# A nanobody against formate dehydrogenase subunit delta

An asparagine on a helix marks this site on formate dehydrogenase subunit delta from Gammaproteobacteria. The starting nanobody reached it with both CDR1 and framework side chains, while CDR3 lay along the target's N-terminal loop.

Target sequence: MANEQRSSLTYMANQIADNLRHGATSEEAAVEQIHNHMEKFWARPMKRRIVADLDTTAAELDPLARRAVERLATKHA

Starting nanobody: QVQLQESGGGLVQPGGSLRLSCAASGSTDSISLVGWYRQPPGKQREWVATILSDGETKYADSVKGRFAISRDNAKNTVYLQMNDLKPEDTAVYYCNAIGRYGVSWGQGTQVTVSS

The predicted pose of the binder on its target:
Amino acid sequence: MANEQRSSLTYMANQIADNLRHGATSEEAAVEQIHNHMEKFWARPMKRRIVADLDTTAAELDPLARRAVERLATKHA
Amino acid sequence: QVQLQESGGGLVQPGGSLRLSCAASGSTDSISLVGWYRQPPGKQREWVATILSDGETKYADSVKGRFAISRDNAKNTVYLQMNDLKPEDTAVYYCNAIGRYGVSWGQGTQVTVSS
């Protein structure tokens, strides 16, 4: 596999979830860690875009990542 | 944007040790976490360990207590120290980095644990 960068927001969200879901005491705790990572490190336009696209991308999102994006949606309208 | 190069793999006997390196270049200031994964022969890639930008570490149960992930920010390099290696640790090891604008993967380094 060659050195590769993927820049789609759904791919990024899923990789965040894959790294952070482990060691959490519950699914809700994992969702919180994923959500907090996006809040801390994602630019505002990125957060707005993944929220705006949620209806069309939900099937591609890891279930925990999707719940984290839903949480972004309630905070950022 | 971010390029990753793994190194440090090799052939080692059970009980031995190796240190893998994941050297990052390019837009390294944007990296928020680095993960190590491995792909055993004939199996799917599996998560091994993660280090976050604040230094928090996470480990798969199968490696906890034997592997240690660490970072040298001056060298833009993340390490995976692997101790007490077992045949089931045999795999190609990959690192990835999640940055502001995407996810980068290295090309992998082979670790073989065999008597």

That asparagine, target Asn19, hydrogen-bonded to the binder's Tyr37 and Thr50. Numbering is sequential along each chain and follows no antibody scheme. All structures and effects on binding here were predicted by a model, and none was measured at the bench.

## Design 1: Ser53→Ala + Ile98→Val + Arg100→Leu

This design ranked better than the start and became the current lead. In CDR2, Ala53 settled against target Phe41, which serine had only grazed. In CDR3, Val98 kept the packing on target Gln15 and Ile16, and Leu100 met target Met46 more fully than arginine had. Binder Asp54 gained a salt bridge to target Lys40, and binder Tyr37 a hydrogen bond to target Gln15. Nonpolar side chains plausibly suited the phenylalanine and methionine, but this comparison could not divide the credit.

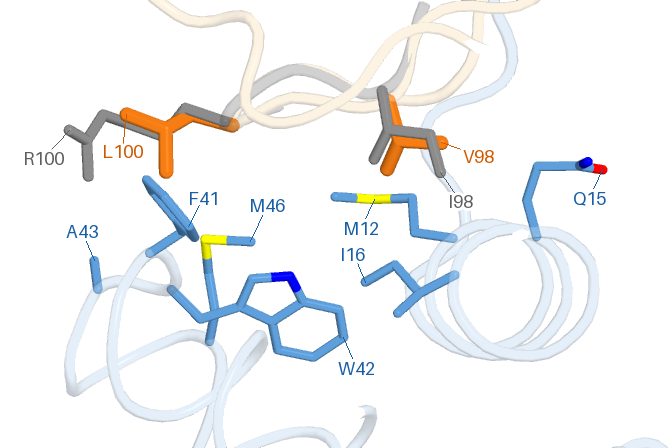
Ile98→Val and Arg100→Leu, with old side chains gray, new ones orange, and target residues including Gln15, Ile16 and Met46 blue. Dashes in these pictures mark polar contacts in a single prediction; the text follows the consensus of the predictions, so the two can differ.

## Design 2: Gly102→Ile

The edit was computed to be strongly unfavorable. This CDR3 glycine had brushed target Arg6, Ser7 and Met12, whereas isoleucine brushed only Met12. The loop may need glycine's backbone freedom.

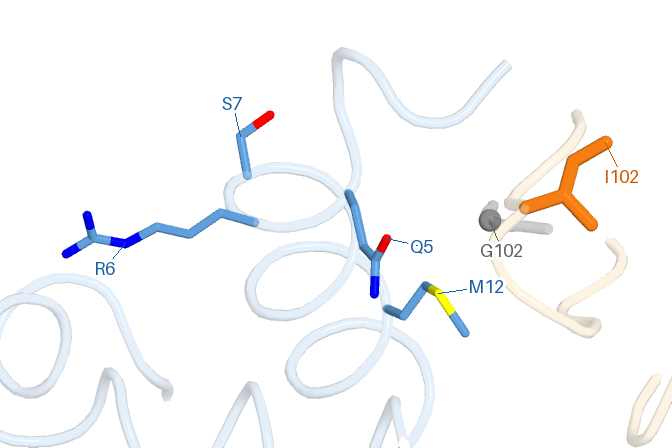
Gly102→Ile beside target Arg6, Ser7 and Met12.

## Design 3: Ser32→Ile

Isoleucine at this CDR1 position ranked far worse than the current lead. It lay against target His37 and Phe41 but could not make serine's hydrogen bond to His37, which apparently mattered more than added packing.

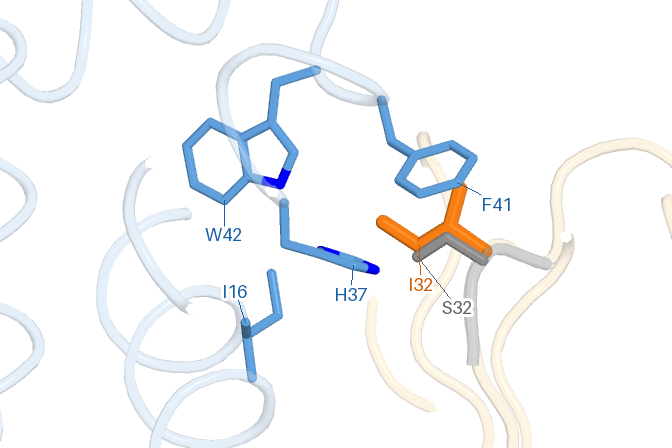
Ser32→Ile beside target His37 and Phe41.

## Design 4: Asn96→Asp + Gly102→Pro + Ser104→Gly

These CDR3 edits were far inferior by the score, and the binder could not be placed reliably. Asn96 had hydrogen-bonded to target Gln15 and Asn19, and aspartate lacks its donor group. The proline and the new glycine could also have reshaped the loop, so the cause remained open.

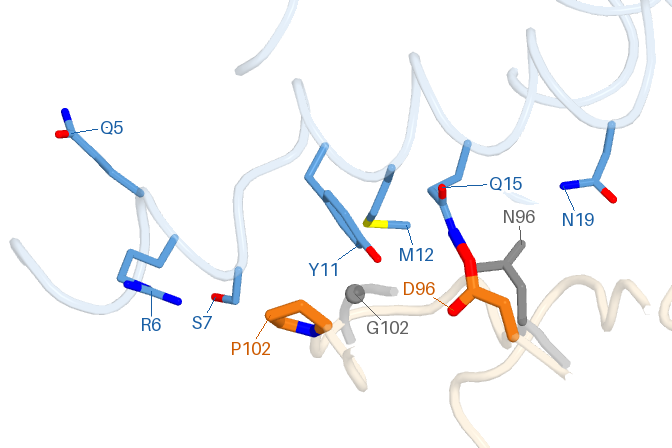
Asn96→Asp and Gly102→Pro, with target Arg6, Met12, Gln15 and Asn19.

## Design 5: Val34→Thr + Lys58→Tyr + Val98→Ile

The combination ranked worse. Thr34 lost valine's faint contact with target Asn19. Tyr58 stayed on target Leu20 without lysine's hydrogen bond to target Gln33, and Ile98 packed as valine had. Two other hydrogen bonds vanished, from binder Tyr37 to target Gln15 and from binder Asn96 to target Asn19, which may explain the decline.

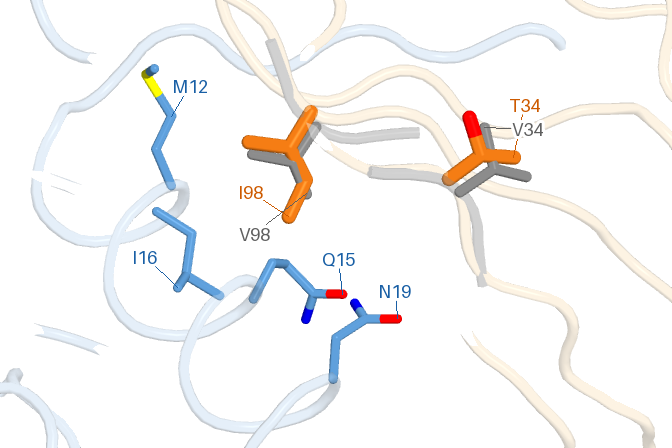
Val98→Ile and Val34→Thr near target Gln15, Ile16 and Asn19.

## Design 6: Ser32→Asp + Leu33→Gln + Val103→Leu

This set was computed to be highly unfavorable and gave no trustworthy pose. Leu33 had rested on target Ile16, Asn19 and His37, and Val103 on target Tyr11, Met12 and Gln15. Both patches changed along with the serine bonded to target His37, so no single edit could be blamed.

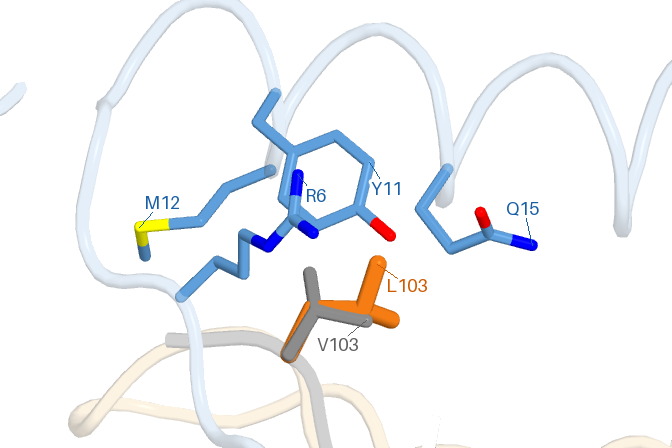
Val103→Leu, with the variant laid onto the earlier design's pose, near target Tyr11, Met12 and Gln15.

## Design 7: Val98→Ile

Restoring isoleucine alone ranked worse, which supported valine's contribution to design 1. Packing on target Gln15 and Ile16 persisted, but the two hydrogen bonds lost indirectly in design 5 disappeared again, as did the salt bridge to target Lys40. One extra carbon probably nudged the surrounding interface out of register.

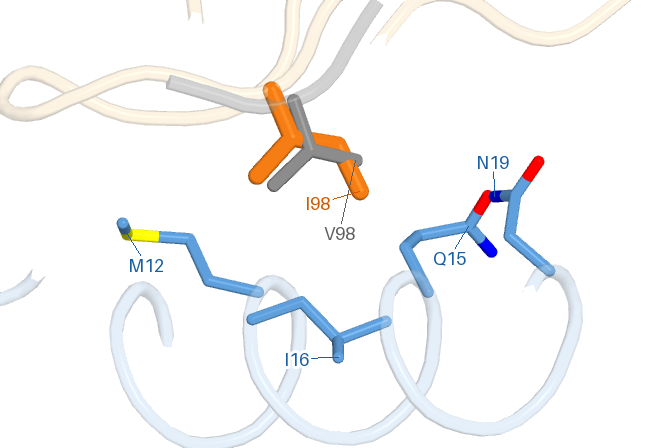
Val98→Ile against target Gln15 and Ile16.

## Design 8: Tyr101→Phe + Gly102→Ser + Val103→Ile

By the score, this design was far inferior. Phe101 and Ser102 only skimmed target Met12, Ile103 kept valine's packing partners, and binder Asn96 lost its bond to target Asn19. Given design 2, replacing the glycine was a reasonable suspect.

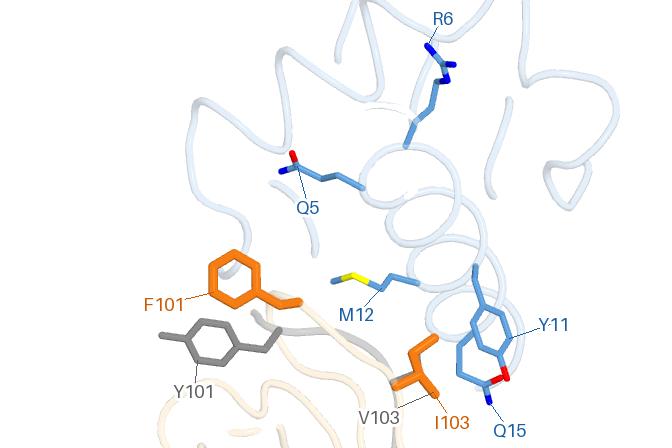
Val103→Ile and Tyr101→Phe near target Tyr11, Met12 and Gln15.

## Design 9: Leu52→Phe

The larger CDR2 residue ranked far worse, although its ring engaged target Leu20 and His37 more closely. Around target Asn19, binder Trp47 gained a hydrogen bond, but binder Asn96 lost one and binder Tyr37 lost its packing. The bulk seems to have bought local contact at the expense of the central polar network.

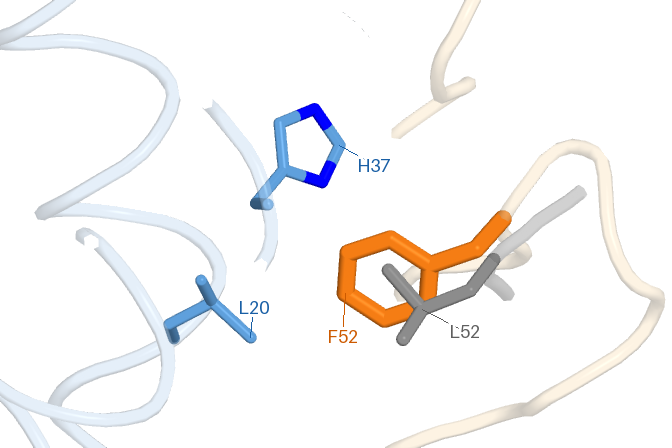
Leu52→Phe beside target Leu20 and His37.

## Design 10: Ala53→Ser + Val98→Ile + Tyr101→Thr

Together these were computed to be unfavorable. Ser53 still lay on target Phe41, and Thr101 added hydrogen bonding to target Gln5. As with each earlier return to Ile98, however, binder Tyr37 and Asn96 lost their respective bonds to target Gln15 and Asn19.

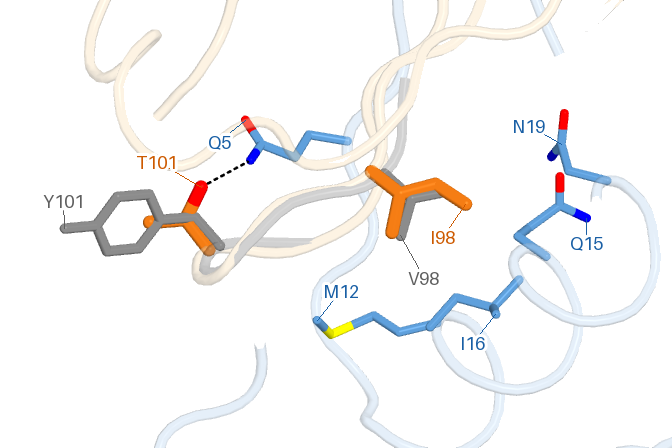
Val98→Ile and Tyr101→Thr, with target Gln5, Gln15, Ile16 and Asn19.

## Design 11: Lys58→Leu

Leucine ranked about level with the current lead and was not kept. It preserved this CDR2 position's packing on target Leu20 and gave up the hydrogen bond to target Gln33, suggesting that the bond was dispensable.

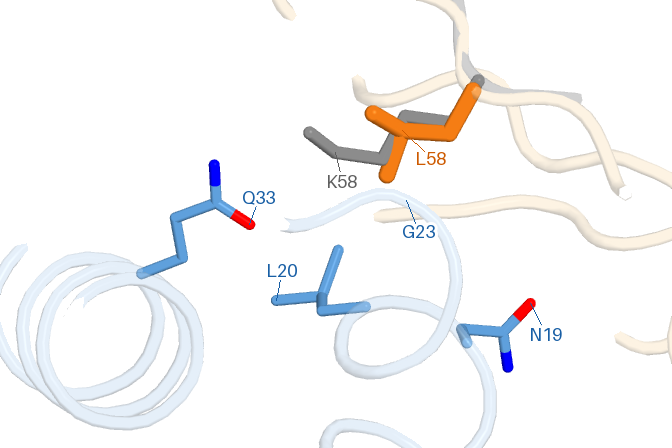
Lys58→Leu near target Leu20 and Gln33.

## Design 12: Gly102→Asn

Asparagine ranked far worse, despite closer contact with target Ser7. A polar and a nonpolar replacement had now each fared badly alone, pointing to backbone geometry or limited room.

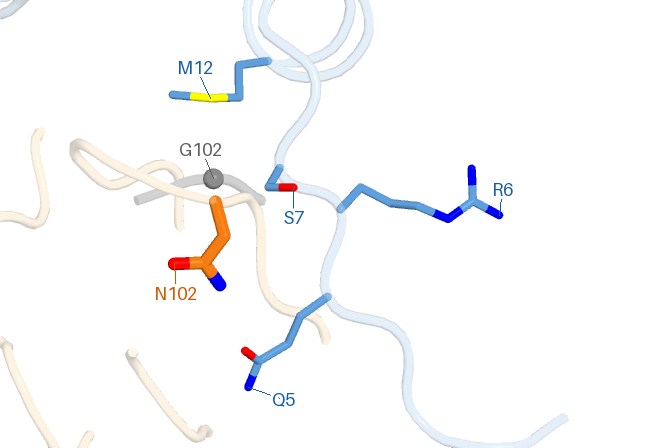
Gly102→Asn beside target Arg6, Ser7 and Met12.

## Design 13: Leu33→Gln

This CDR1 edit was computed to be strongly unfavorable, and the binder adopted a different pose. Leucine's packing on target Ile16, Asn19 and His37 gave way to contact with target Leu20 and a hydrogen bond to the Asn19 backbone. Leucine likely served as a hydrophobic anchor that an amide could not replace.

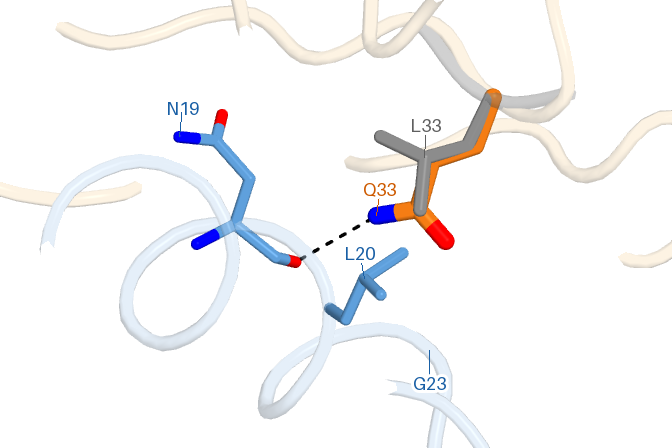
Leu33→Gln, with the old binder laid onto the new pose, near target Asn19, Leu20 and Gly23.

## Design 14: Lys58→Tyr

On its own, tyrosine was superior by the score, and this design became the current lead. Like leucine, it lay on target Leu20 without bonding to target Gln33. Binder Trp47 also gained packing on target Gly23, and binder Asp54 on target Phe41, so the broad ring may have seated this edge better. The setback in design 5 probably came from the accompanying edits.

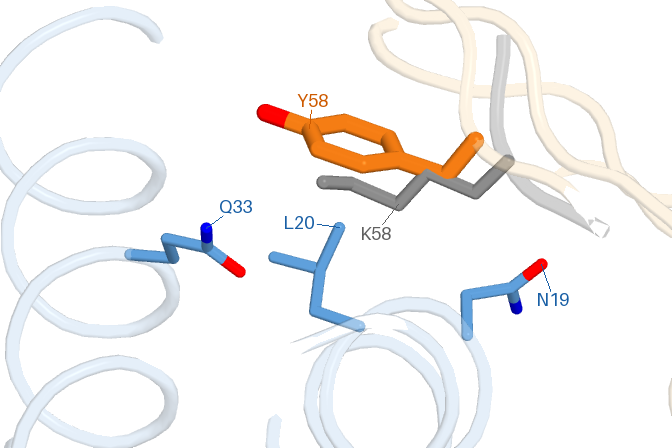
Lys58→Tyr near target Asn19, Leu20 and Gln33.

## Design 15: Asp54→Trp

Tryptophan ranked worse than the new lead. It still touched target Lys40 but lost both the salt bridge and the packing on target Phe41. Size was apparently a poor substitute for complementary charge.

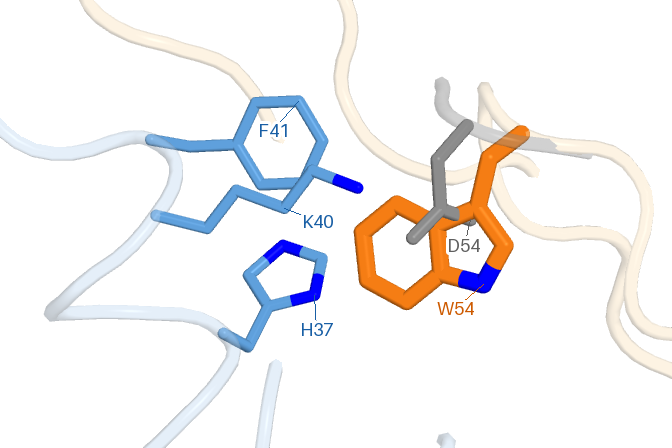
Asp54→Trp beside target Lys40 and Phe41.

## Design 16: Glu56→Pro + Thr57→Ile + Val103→Ile

The trio was computed to be favorable and was carried forward. Ile103 retained the main-chain hydrogen bond with target Arg6 and the packing on target Met12 and Gln15, while trading contact with target Tyr11 for Arg6. Binder positions 56 and 57 made no lasting target contact before or after, so any effect from them was presumably indirect, perhaps through the shape of CDR2. None of the three was tested alone.

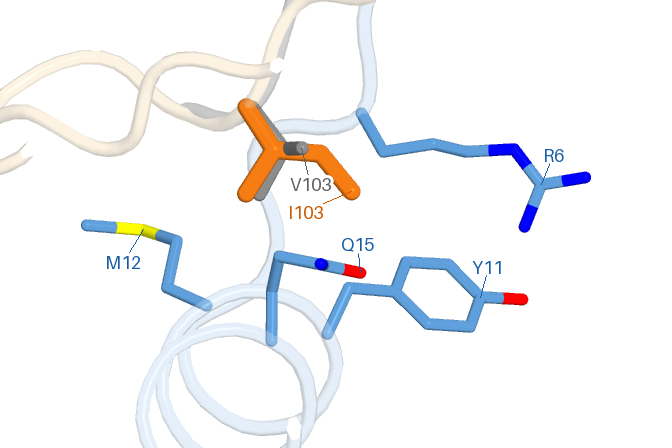
Val103→Ile among target Arg6, Tyr11, Met12 and Gln15.

## Design 17: Asp54→Tyr

This edit was inferior by the score. Tyrosine kept the packing on target Lys40 and Phe41 and lost only the salt bridge. Together with design 15, that implicated the negative charge.

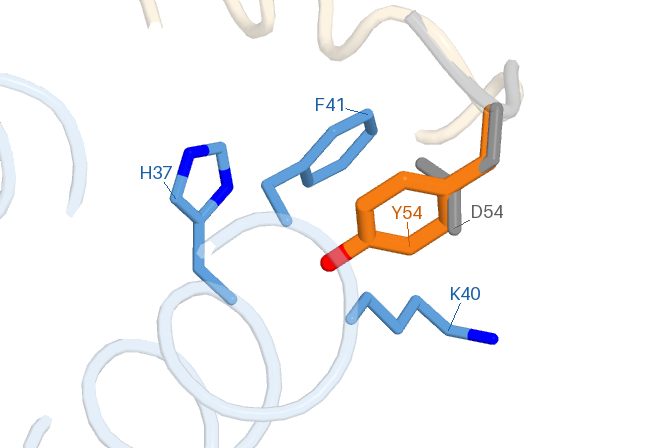
Asp54→Tyr beside target His37, Lys40 and Phe41.

## What this target wants from a binder

Design 16 was the best overall, ranking far better than the start with a confidently predicted interface. It carried Ser53→Ala + Glu56→Pro + Thr57→Ile + Lys58→Tyr + Ile98→Val + Arg100→Leu + Val103→Ile.

Final nanobody: QVQLQESGGGLVQPGGSLRLSCAASGSTDSISLVGWYRQPPGKQREWVATILADGPIYYADSVKGRFAISRDNAKNTVYLQMNDLKPEDTAVYYCNAVGLYGISWGQGTQVTVSS

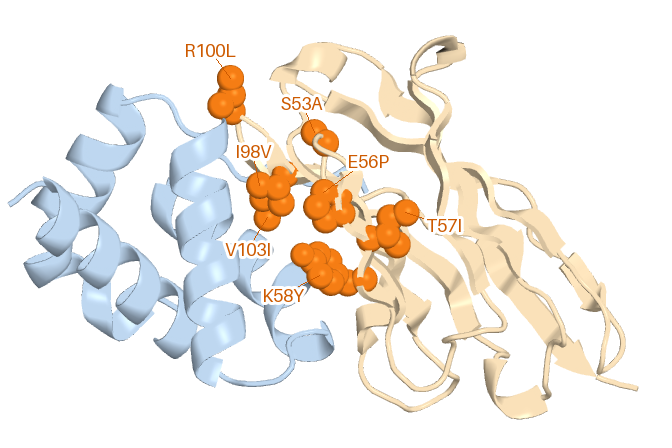
The whole final complex, with the target pale blue, the binder pale orange and side chains that differ from the start as orange spheres.

At the center, the predictions favored an intact polar network from binder Tyr37, Thr50 and Asn96 to target Gln15 and Asn19, with compact Val98 and hydrophobic Leu33 on target Ile16. Toward the edge, they favored a small hydrogen-bonding residue, Ser32, at target His37, an acidic Asp54 opposite target Lys40, and an aromatic Tyr58 on target Leu20. Nonpolar Ala53, Leu100 and Ile103 covered target Phe41, Met46 and Met12 respectively, though each was favored only as part of a group.

The predictions argued against replacing binder Gly102, enlarging Leu52 or Val98, making Leu33 polar, or exchanging the polar contacts of Ser32 and Asp54 for bulk. On this surface, extra local contact seldom made up for disturbing the hydrogen bonds around target Asn19.